# Fitting an antibody to the C-terminal domain of Leptospira FliG

This site on the Leptospira FliG C-terminal domain protein mixes acidic and basic side chains with nonpolar stretches of helix. A binder must cover the nonpolar surface while compensating any charged group that it separates from water.

Target sequence: MSQEEDEELTLKSFEELSFFDNLALHYLCNETPPQTLALAFMVGDKKVCGSMLGVLEPKRRAFVHDLMTKQQDMPIEKKHAAAQGLLIIAEGLITRKLIRKQGKFYFGTERQ

Starting antibody Fv: VH: QITLKESGPTLVKPTQTLTLTCTVSGFLSPRRAYHWIRQPPGKALEWLGVIEFLLDNTYNAAFMSRLTITKDNSKNQVVLTMNNMDPVDTATYYCARSRLGLPFFDYWGQGTLVTVSS VL: DIQMTQSPSSLSASVGDRVTITCKASQDVYYKLAWYQQKPGKAPKLLIYDASKLQTGVPDRFSGSGYGTDFTFTISSLQPEDIATYFCQQYGSTPPTFGQGTKLEIK

Structure prediction before any mutation:
Amino acid sequence: MSQEEDEELTLKSFEELSFFDNLALHYLCNETPPQTLALAFMVGDKKVCGSMLGVLEPKRRAFVHDLMTKQQDMPIEKKHAAAQGLLIIAEGLITRKLIRKQGKFYFGTERQ
Amino acid sequence: QITLKESGPTLVKPTQTLTLTCTVSGFLSPRRAYHWIRQPPGKALEWLGVIEFLLDNTYNAAFMSRLTITKDNSKNQVVLTMNNMDPVDTATYYCARSRLGLPFFDYWGQGTLVTVSS
Amino acid sequence: DIQMTQSPSSLSASVGDRVTITCKASQDVYYKLAWYQQKPGKAPKLLIYDASKLQTGVPDRFSGSGYGTDFTFTISSLQPEDIATYFCQQYGSTPPTFGQGTKLEIK
Repeated sequence: MSQEEDEELTLKSFEELSFFDNLALHYLCNETPPQTLALAFMVGDKKVCGSMLGVLEPKRRAFVHDLMTKQQDMPIEKKHAAAQGLLIIAEGLITRKLIRKQGKFYFGTERQ
Repeated sequence: QITLKESGPTLVKPTQTLTLTCTVSGFLSPRRAYHWIRQPPGKALEWLGVIEFLLDNTYNAAFMSRLTITKDNSKNQVVLTMNNMDPVDTATYYCARSRLGLPFFDYWGQGTLVTVSS
Repeated sequence: DIQMTQSPSSLSASVGDRVTITCKASQDVYYKLAWYQQKPGKAPKLLIYDASKLQTGVPDRFSGSGYGTDFTFTISSLQPEDIATYFCQQYGSTPPTFGQGTKLEIK
């Protein structure tokens, strides 16, 4: 895999995260800063955002909700940039084999 | 192949501001993050901060009051500004690259030694 | 901040020897640990990431293992070009922090 080139995203849209299992979403949320999650959730698909909020631990979920309220007036460009950043983080997890694609679905890899 | 190169002054007086520039060959990738890391002589590396295309900058709390990282996409440059330099800040300063949000460093510049002395 | 403690601080070994270096984190960093090689006057070189994954272009005599707080780096058969300082780095918590290094010499 190349780390040098301007690559097309493997994930083309935020909605593709709907094919991630709960372990995959857990890894994604765990590697994503809460400010980035909060901004991305303001412009991301609501069903996907609900699933991702659902895998967060209660204290972290409450913190992300608080950040969404406080960052409500951030420029729309920053919210879209955060959503794109979330997809790039997800692609990093796929490249590192913490998430594996099988058909259209994505599965978290059990760690030993 | 990507390269990173640090440039700037090698001698700074106490209280002065240090400005270092990291020039990245090719293109500042939106899939990458660019970091400043220093190594005092004979000591462990210390991470200073990161600038990313899509995410807010993060700084080491120990330095954040006097540290700023900026970028110039037209010149493929990442710039470190560090105020109020002290002799304890004498170190080799590196710029380094990582994946977005994942601070382990696959490419490093050669480093530049900055001496802070009267 | 998470403190990284390496053992030993220095070691001497013969060509062909198996070399083992350990790294202990003061808090759980999960799998998020990297190993670097640094030769005098040079920038660090990434060898291992995610505790056990070999960076592209790195010889397979280098390996890593561990999870949580205790990590091990191994050179299966020491080569003359492996003279360097080796150190670990965690990225499980901000700021990422580095071990003090292990200086490796050939007998």

Every structure and binding outcome described here is a computational prediction, not a measurement. H: and L: mark the antibody's heavy and light chains, unprefixed residues belong to the target, and numbering is sequential along each chain. Each mutant is made from, and compared with, the best design so far, called the working design.

## 1. H:p.Arg31Met

Methionine at this CDR-H1 position is expected to hurt greatly. H:Arg31 forms a salt bridge with Glu91 and rests against Glu7 and Leu9, whereas the mutant cannot be placed reliably on the target. Methionine is long and flexible but neutral, which suggests that the charge matters. Arginine stays.

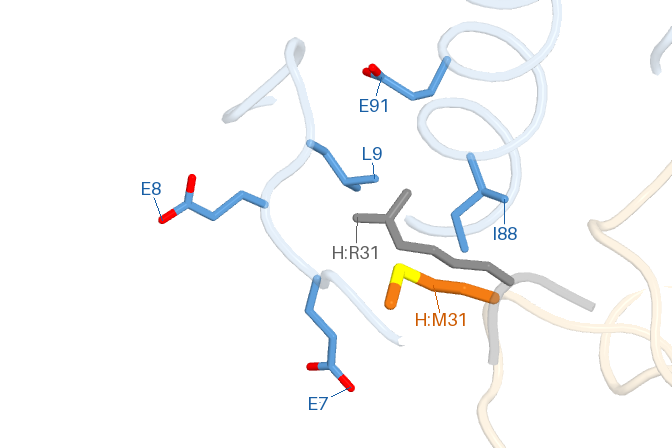
H:p.Arg31Met near Glu7, Leu9 and Glu91, with the old side chain gray, the new one orange and target residues blue. Here and below, any dashes link polar atoms that lie close in one sampled model; the text goes by what most predictions agree on, which may be fewer bonds.

## 2. L:p.Lys32Ser

This CDR-L1 change to serine comes out far behind in the prediction and is dropped. L:Lys32 lies against Glu31, and without it no dependable binding arrangement emerges. Serine probably lacks the reach, the positive charge, or both, to suit this acidic neighbor.

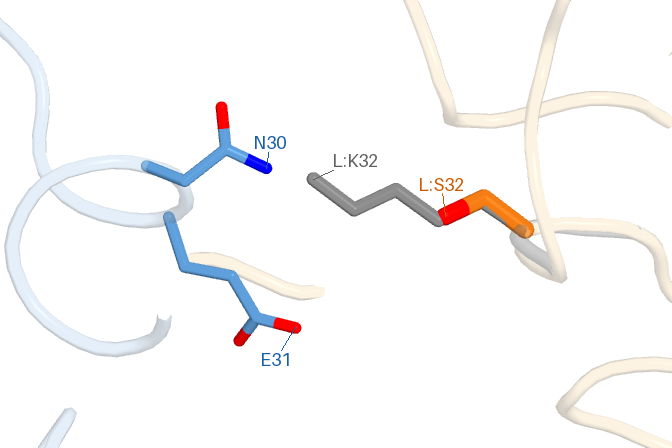
L:p.Lys32Ser overlaid on the working design's pose, beside Asn30 and Glu31.

## 3. H:p.Arg31Tyr

Tyrosine in place of H:Arg31 is strongly disfavored by the calculation. The arginine's contacts with Glu7, Leu9 and Glu91 give way to an uncertain complex. A ring and a hydroxyl apparently cannot substitute for a positive charge opposite Glu91, so arginine again remains.

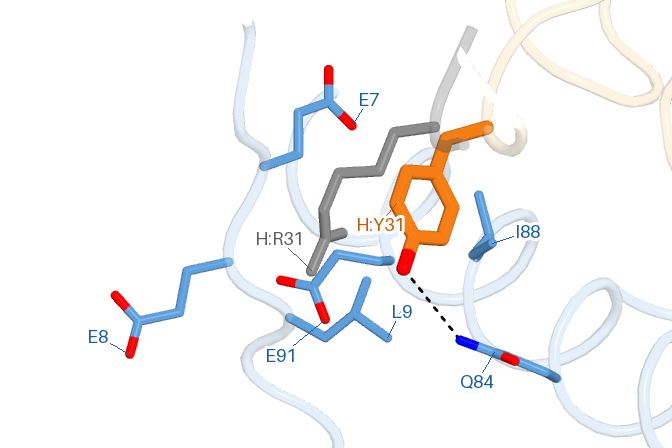
H:p.Arg31Tyr among Glu7, Leu9, Ile88 and Glu91.

## 4. L:p.Tyr31Asn

The asparagine mutant is far inferior by the score and is set aside. In CDR-L1, L:Tyr31 hydrogen-bonds to Glu31 and packs against Leu98 and Arg111; the mutant has no trustworthy placement. Asparagine can form hydrogen bonds too, but likely offers too little length and surface to do both jobs.

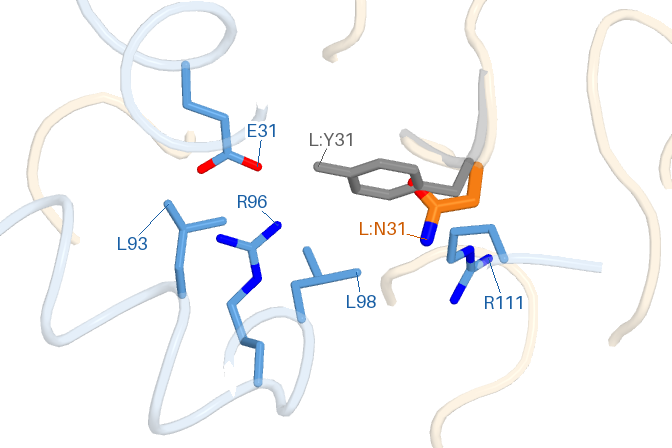
L:p.Tyr31Asn superimposed on the working design's pose, with Glu31, Leu98 and Arg111.

## 5. H:p.Tyr107His

Histidine at the end of CDR-H3 leaves the prediction about level. H:Tyr107 has no consistent target contact here, and histidine only grazes Glu4. With little lost or gained, the working design keeps tyrosine.

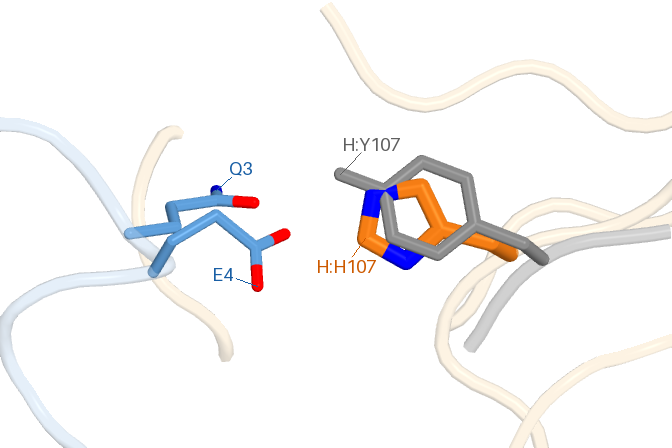
H:p.Tyr107His near Gln3 and Glu4.

## 6. H:p.Arg32Tyr

This CDR-H1 change is expected neither to help nor to hurt, and is not kept. H:Arg32 brushes Gln3 and Glu4, while tyrosine finds no lasting partner; elsewhere, H:Leu100 gains packing against Ile89. Unlike its neighbor H:Arg31, this arginine seems dispensable.

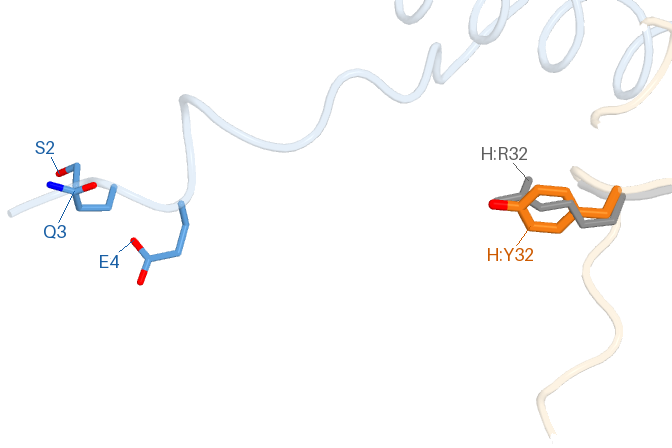
H:p.Arg32Tyr beside Ser2, Gln3 and Glu4.

## 7. H:p.Arg97Ser/L:p.Tyr30Phe

Together, serine and phenylalanine fall far behind in the prediction, and neither is retained. H:Arg97 in CDR-H3 forms a salt bridge with Glu4, and L:Tyr30 in CDR-L1 leans on Tyr27. The mutant's position on the target is unresolved. Losing the bridge is a plausible cause, but the missing tyrosine hydroxyl cannot be excluded.

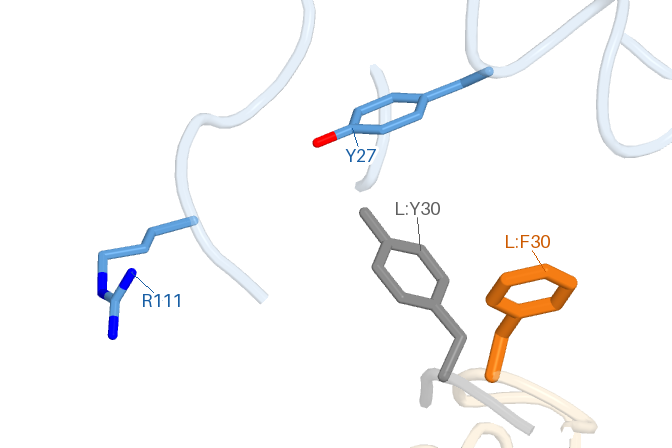
L:p.Tyr30Phe with Tyr27 and Arg111.

## 8. H:p.Leu54Val

Valine in CDR-H2 roughly ties with the working design. H:Leu54 packs against Gln84, whereas valine makes glancing contact with Ala81, Ala82, Gln84 and Gly85. This helical surface appears to accept either aliphatic shape, and leucine stays.

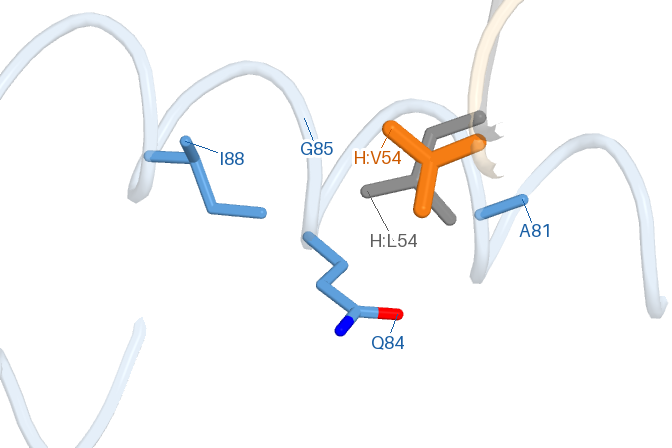
H:p.Leu54Val facing Ala81, Gln84, Gly85 and Ile88.

## 9. H:p.Arg97Lys/L:p.Tyr31Arg

The calculation heavily disfavors this pair, which is discarded. The original residues supply the Glu4 salt bridge and the contacts with Glu31, Leu98 and Arg111; their replacements yield no reliable complex. Lysine preserves charge but alters geometry, and arginine removes a ring while adding charge near Arg111. Mutant 4 makes the tyrosine's loss suspect, though either change could contribute.

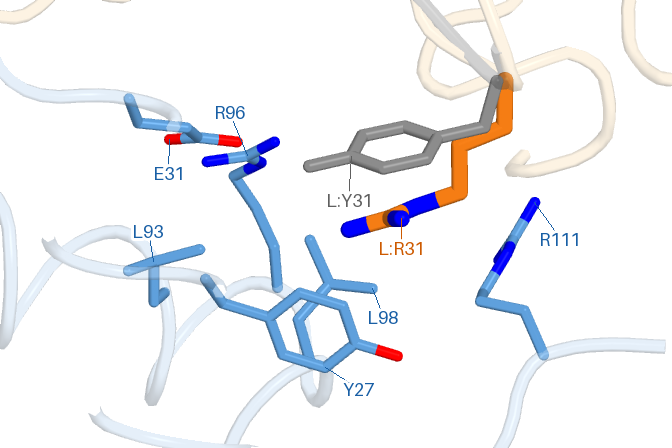
L:p.Tyr31Arg overlaid on the working design's pose, near Glu31, Arg96, Leu98 and Arg111.

## 10. L:p.Gln55Ser

Shortening this CDR-L2 side chain makes no clear difference by the score. Neither glutamine nor serine holds a persistent target contact here. The framework residue L:Tyr49 gains packing against Arg96 without evident benefit, and glutamine is retained.

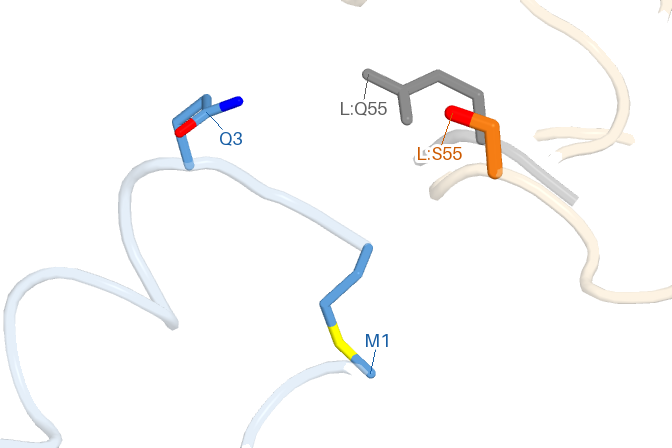
L:p.Gln55Ser near Met1 and Gln3.

## 11. H:p.Arg31Lys

Lysine comes out ahead in the prediction and enters the working design. It preserves the Glu91 salt bridge, trading arginine's contacts with Glu7 and Leu9 for a hydrogen bond to Thr10 and packing against Ile88. Taken with methionine and tyrosine, this suggests that the position needs a positive charge and that the slimmer lysine fits better.

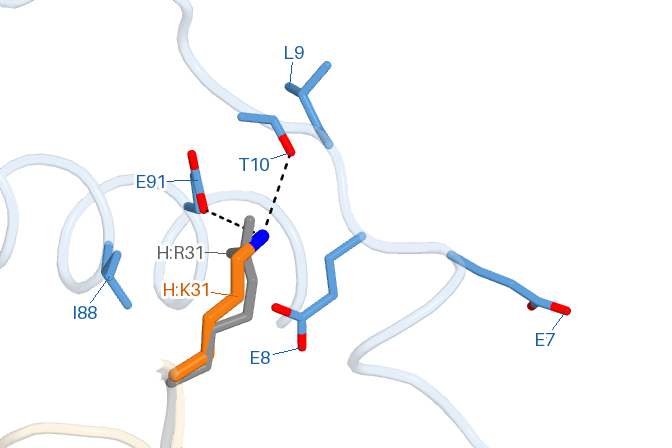
H:p.Arg31Lys among Glu7, Leu9, Thr10, Ile88 and Glu91.

## 12. H:p.Arg99Trp

Tryptophan in CDR-H3 is expected to help greatly and is carried forward. H:Arg99, which lies against Thr95 in the starting design, forms a salt bridge with Glu8 in the working design. Tryptophan instead packs against Glu5, Ile88, Glu91 and Gly92 and hydrogen-bonds to the Ile88 backbone, while H:Leu100 gains contact with Ile89.

Glycine has no side chain, so Gly92 plausibly leaves room for a broad ring to settle against the helix. That fit, with the indole NH as a donor, seems worth more than the lost ion pair.

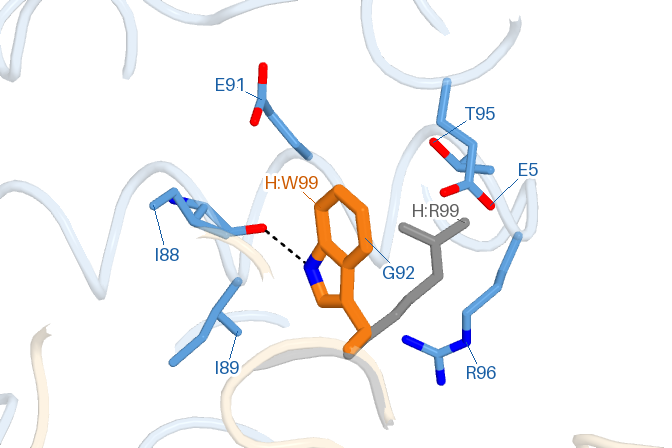
H:p.Arg99Trp with Glu5, Ile88, Glu91 and Gly92.

## 13. H:p.Arg97Thr/L:p.Tyr49Ile

This double mutant is markedly inferior by the score and goes no further. H:Arg97 now only skims Met1, and L:Tyr49 packs against Arg96; after the changes, the binding arrangement is uncertain. Isoleucine may be a poor substitute for a flat ring against arginine. However, every mutant that replaces H:Arg97 fares badly, always with a second change, so the cause remains open.

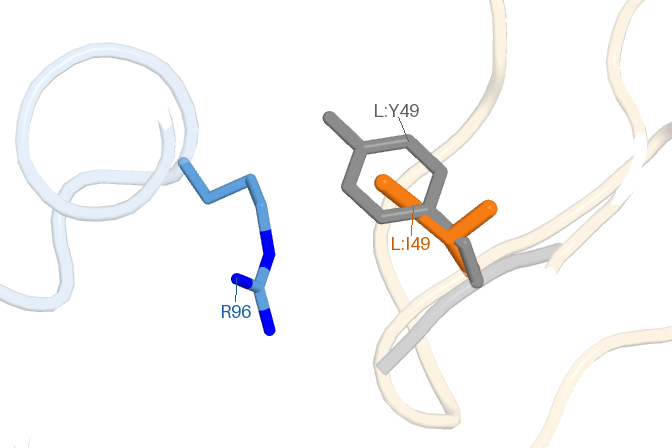
L:p.Tyr49Ile beside Arg96.

## 14. L:p.Gly92Asp

Aspartate in CDR-L3 is neither favored nor disfavored, so glycine stays. Neither residue engages the target consistently. Elsewhere, L:Tyr31 gains packing against Glu31, L:Asp50 comes close to that same negative charge, and H:Leu54 loses contact with Gly85. These shifts may offset one another or simply matter little.

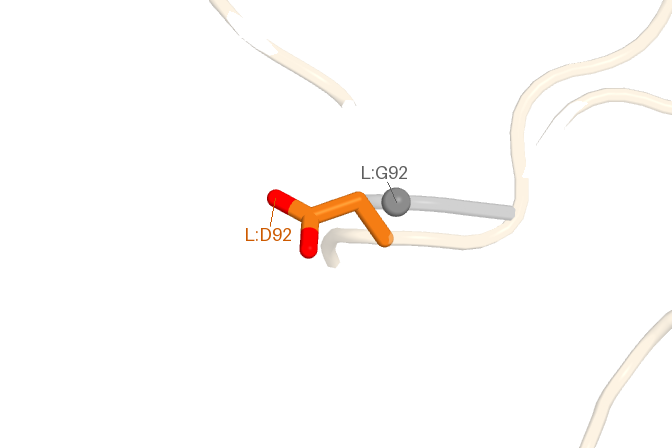
L:p.Gly92Asp, with no target residue near enough to show.

## 15. H:p.Gly101Ala/L:p.Lys53Ser

The pair is superior by the score, and both changes join the working design. In CDR-H3, H:Gly101 only brushes Glu31, whereas alanine's methyl group packs against Pro33 and Ile89. In CDR-L2, L:Lys53 hydrogen-bonds to the Arg96 backbone but sits near the like charge of Arg111; serine gives up that bond and just grazes Arg111.

L:Ser52 also gains a hydrogen bond to Arg111, while packing is lost between H:Leu54 and Gly85, H:Leu100 and Ile89, and L:Tyr31 and Arg111. The new nonpolar contact, reduced repulsion or both could explain the gain, since neither change is tested alone.

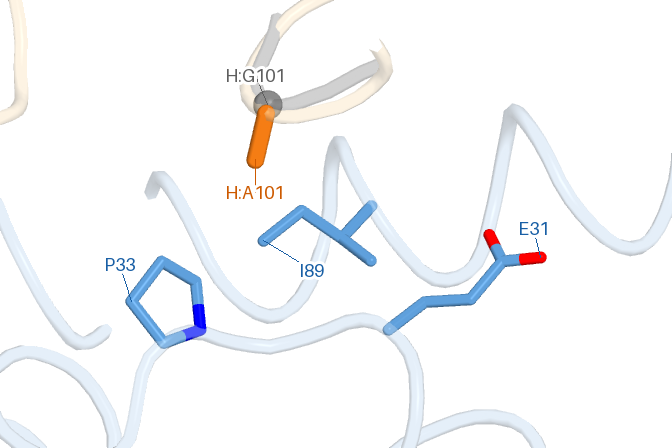
H:p.Gly101Ala near Glu31, Pro33 and Ile89.

## 16. H:p.Leu102Val/L:p.Tyr30Glu

These changes come out about even in the prediction and are not adopted. Valine packs against Arg96 as H:Leu102 does, and glutamate turns L:Tyr30's faint contact with Asn30 into a hydrogen bond. H:Leu100 gains packing with Ile89 and H:Phe104 with Arg96, but H:Trp99 loses its packing against Ile88. New contacts evidently need not add up to a better design.

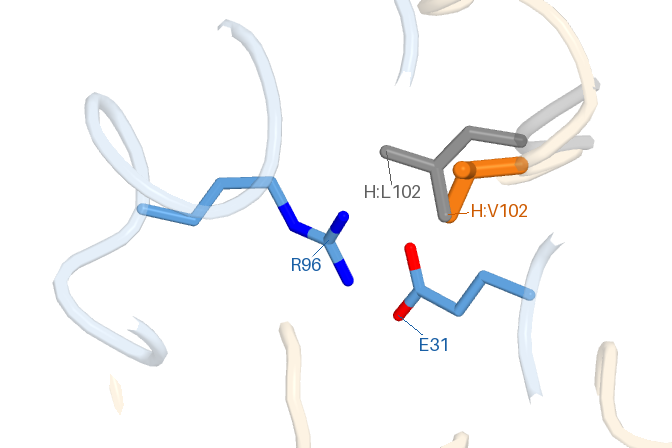
H:p.Leu102Val beside Glu31 and Arg96.

## 17. H:p.Leu55Phe

Phenylalanine in CDR-H2 is on a par with leucine by the score, and leucine remains. The ring keeps the Thr36 contact and extends to Gly85 and Ile89. Meanwhile, H:Lys31 gains packing against Glu7 and H:Ala101 loses Pro33, so the extra bulk may merely redistribute contact.

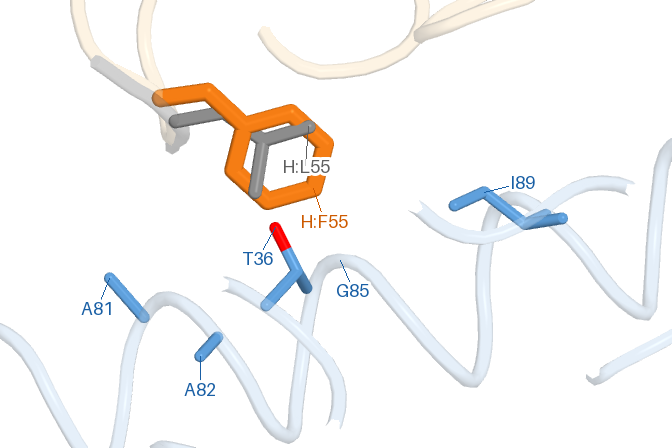
H:p.Leu55Phe facing Thr36, Gly85 and Ile89.

## The resulting design

The best design overall is mutant 15, which carries H:p.Arg31Lys/H:p.Arg99Trp/H:p.Gly101Ala/L:p.Lys53Ser. It comes out far ahead of the start in the prediction, and its interface is modelled with confidence.

Final sequence: VH: QITLKESGPTLVKPTQTLTLTCTVSGFLSPKRAYHWIRQPPGKALEWLGVIEFLLDNTYNAAFMSRLTITKDNSKNQVVLTMNNMDPVDTATYYCARSWLALPFFDYWGQGTLVTVSS VL: DIQMTQSPSSLSASVGDRVTITCKASQDVYYKLAWYQQKPGKAPKLLIYDASSLQTGVPDRFSGSGYGTDFTFTISSLQPEDIATYFCQQYGSTPPTFGQGTKLEIK

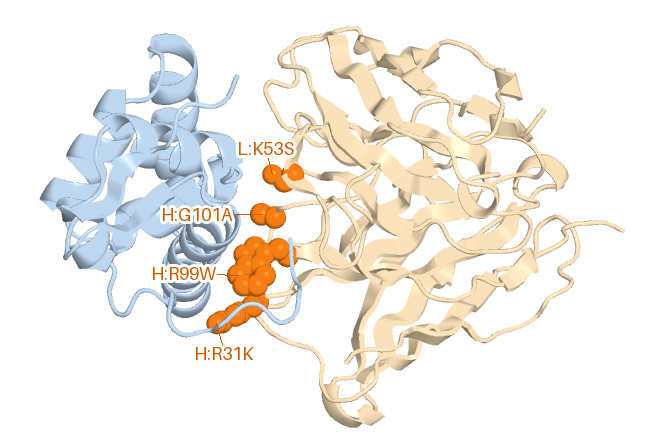
The whole final complex, with the target pale blue, the binder pale orange and side chains that differ from the start as orange spheres.

## What this target wants from a binder

The predictions favor close packing along the target helix that bears Ile88, with complementary charges around it. At heavy-chain position 31 they favor a positive side chain facing Glu91, preferably lysine. In CDR-H3 they favor the broad ring of H:Trp99 over Ile88 and Gly92, beside the nonpolar H:Leu100. A small H:Ala101 against Pro33 and Ile89 and a neutral L:Ser53 near Arg111 are favored as a pair.

On the light chain, the calculation prefers the aromatic, hydrogen-bonding L:Tyr31 at Glu31 and Leu98, and the long, basic L:Lys32, which hydrogen-bonds to Asn30 in the final model. Salt bridges from H:Asp56 to Lys78 and L:Asp50 to Arg96 appear in both the starting and final models, although no mutant tests them. H:Leu54 and H:Leu55 tolerate the nonpolar alternatives tried, without gain.

The predictions argue against neutral residues at heavy-chain position 31 and short polar replacements for L:Tyr31 or L:Lys32. They also counsel caution in replacing H:Arg97 or L:Tyr49, though that evidence comes only from paired changes.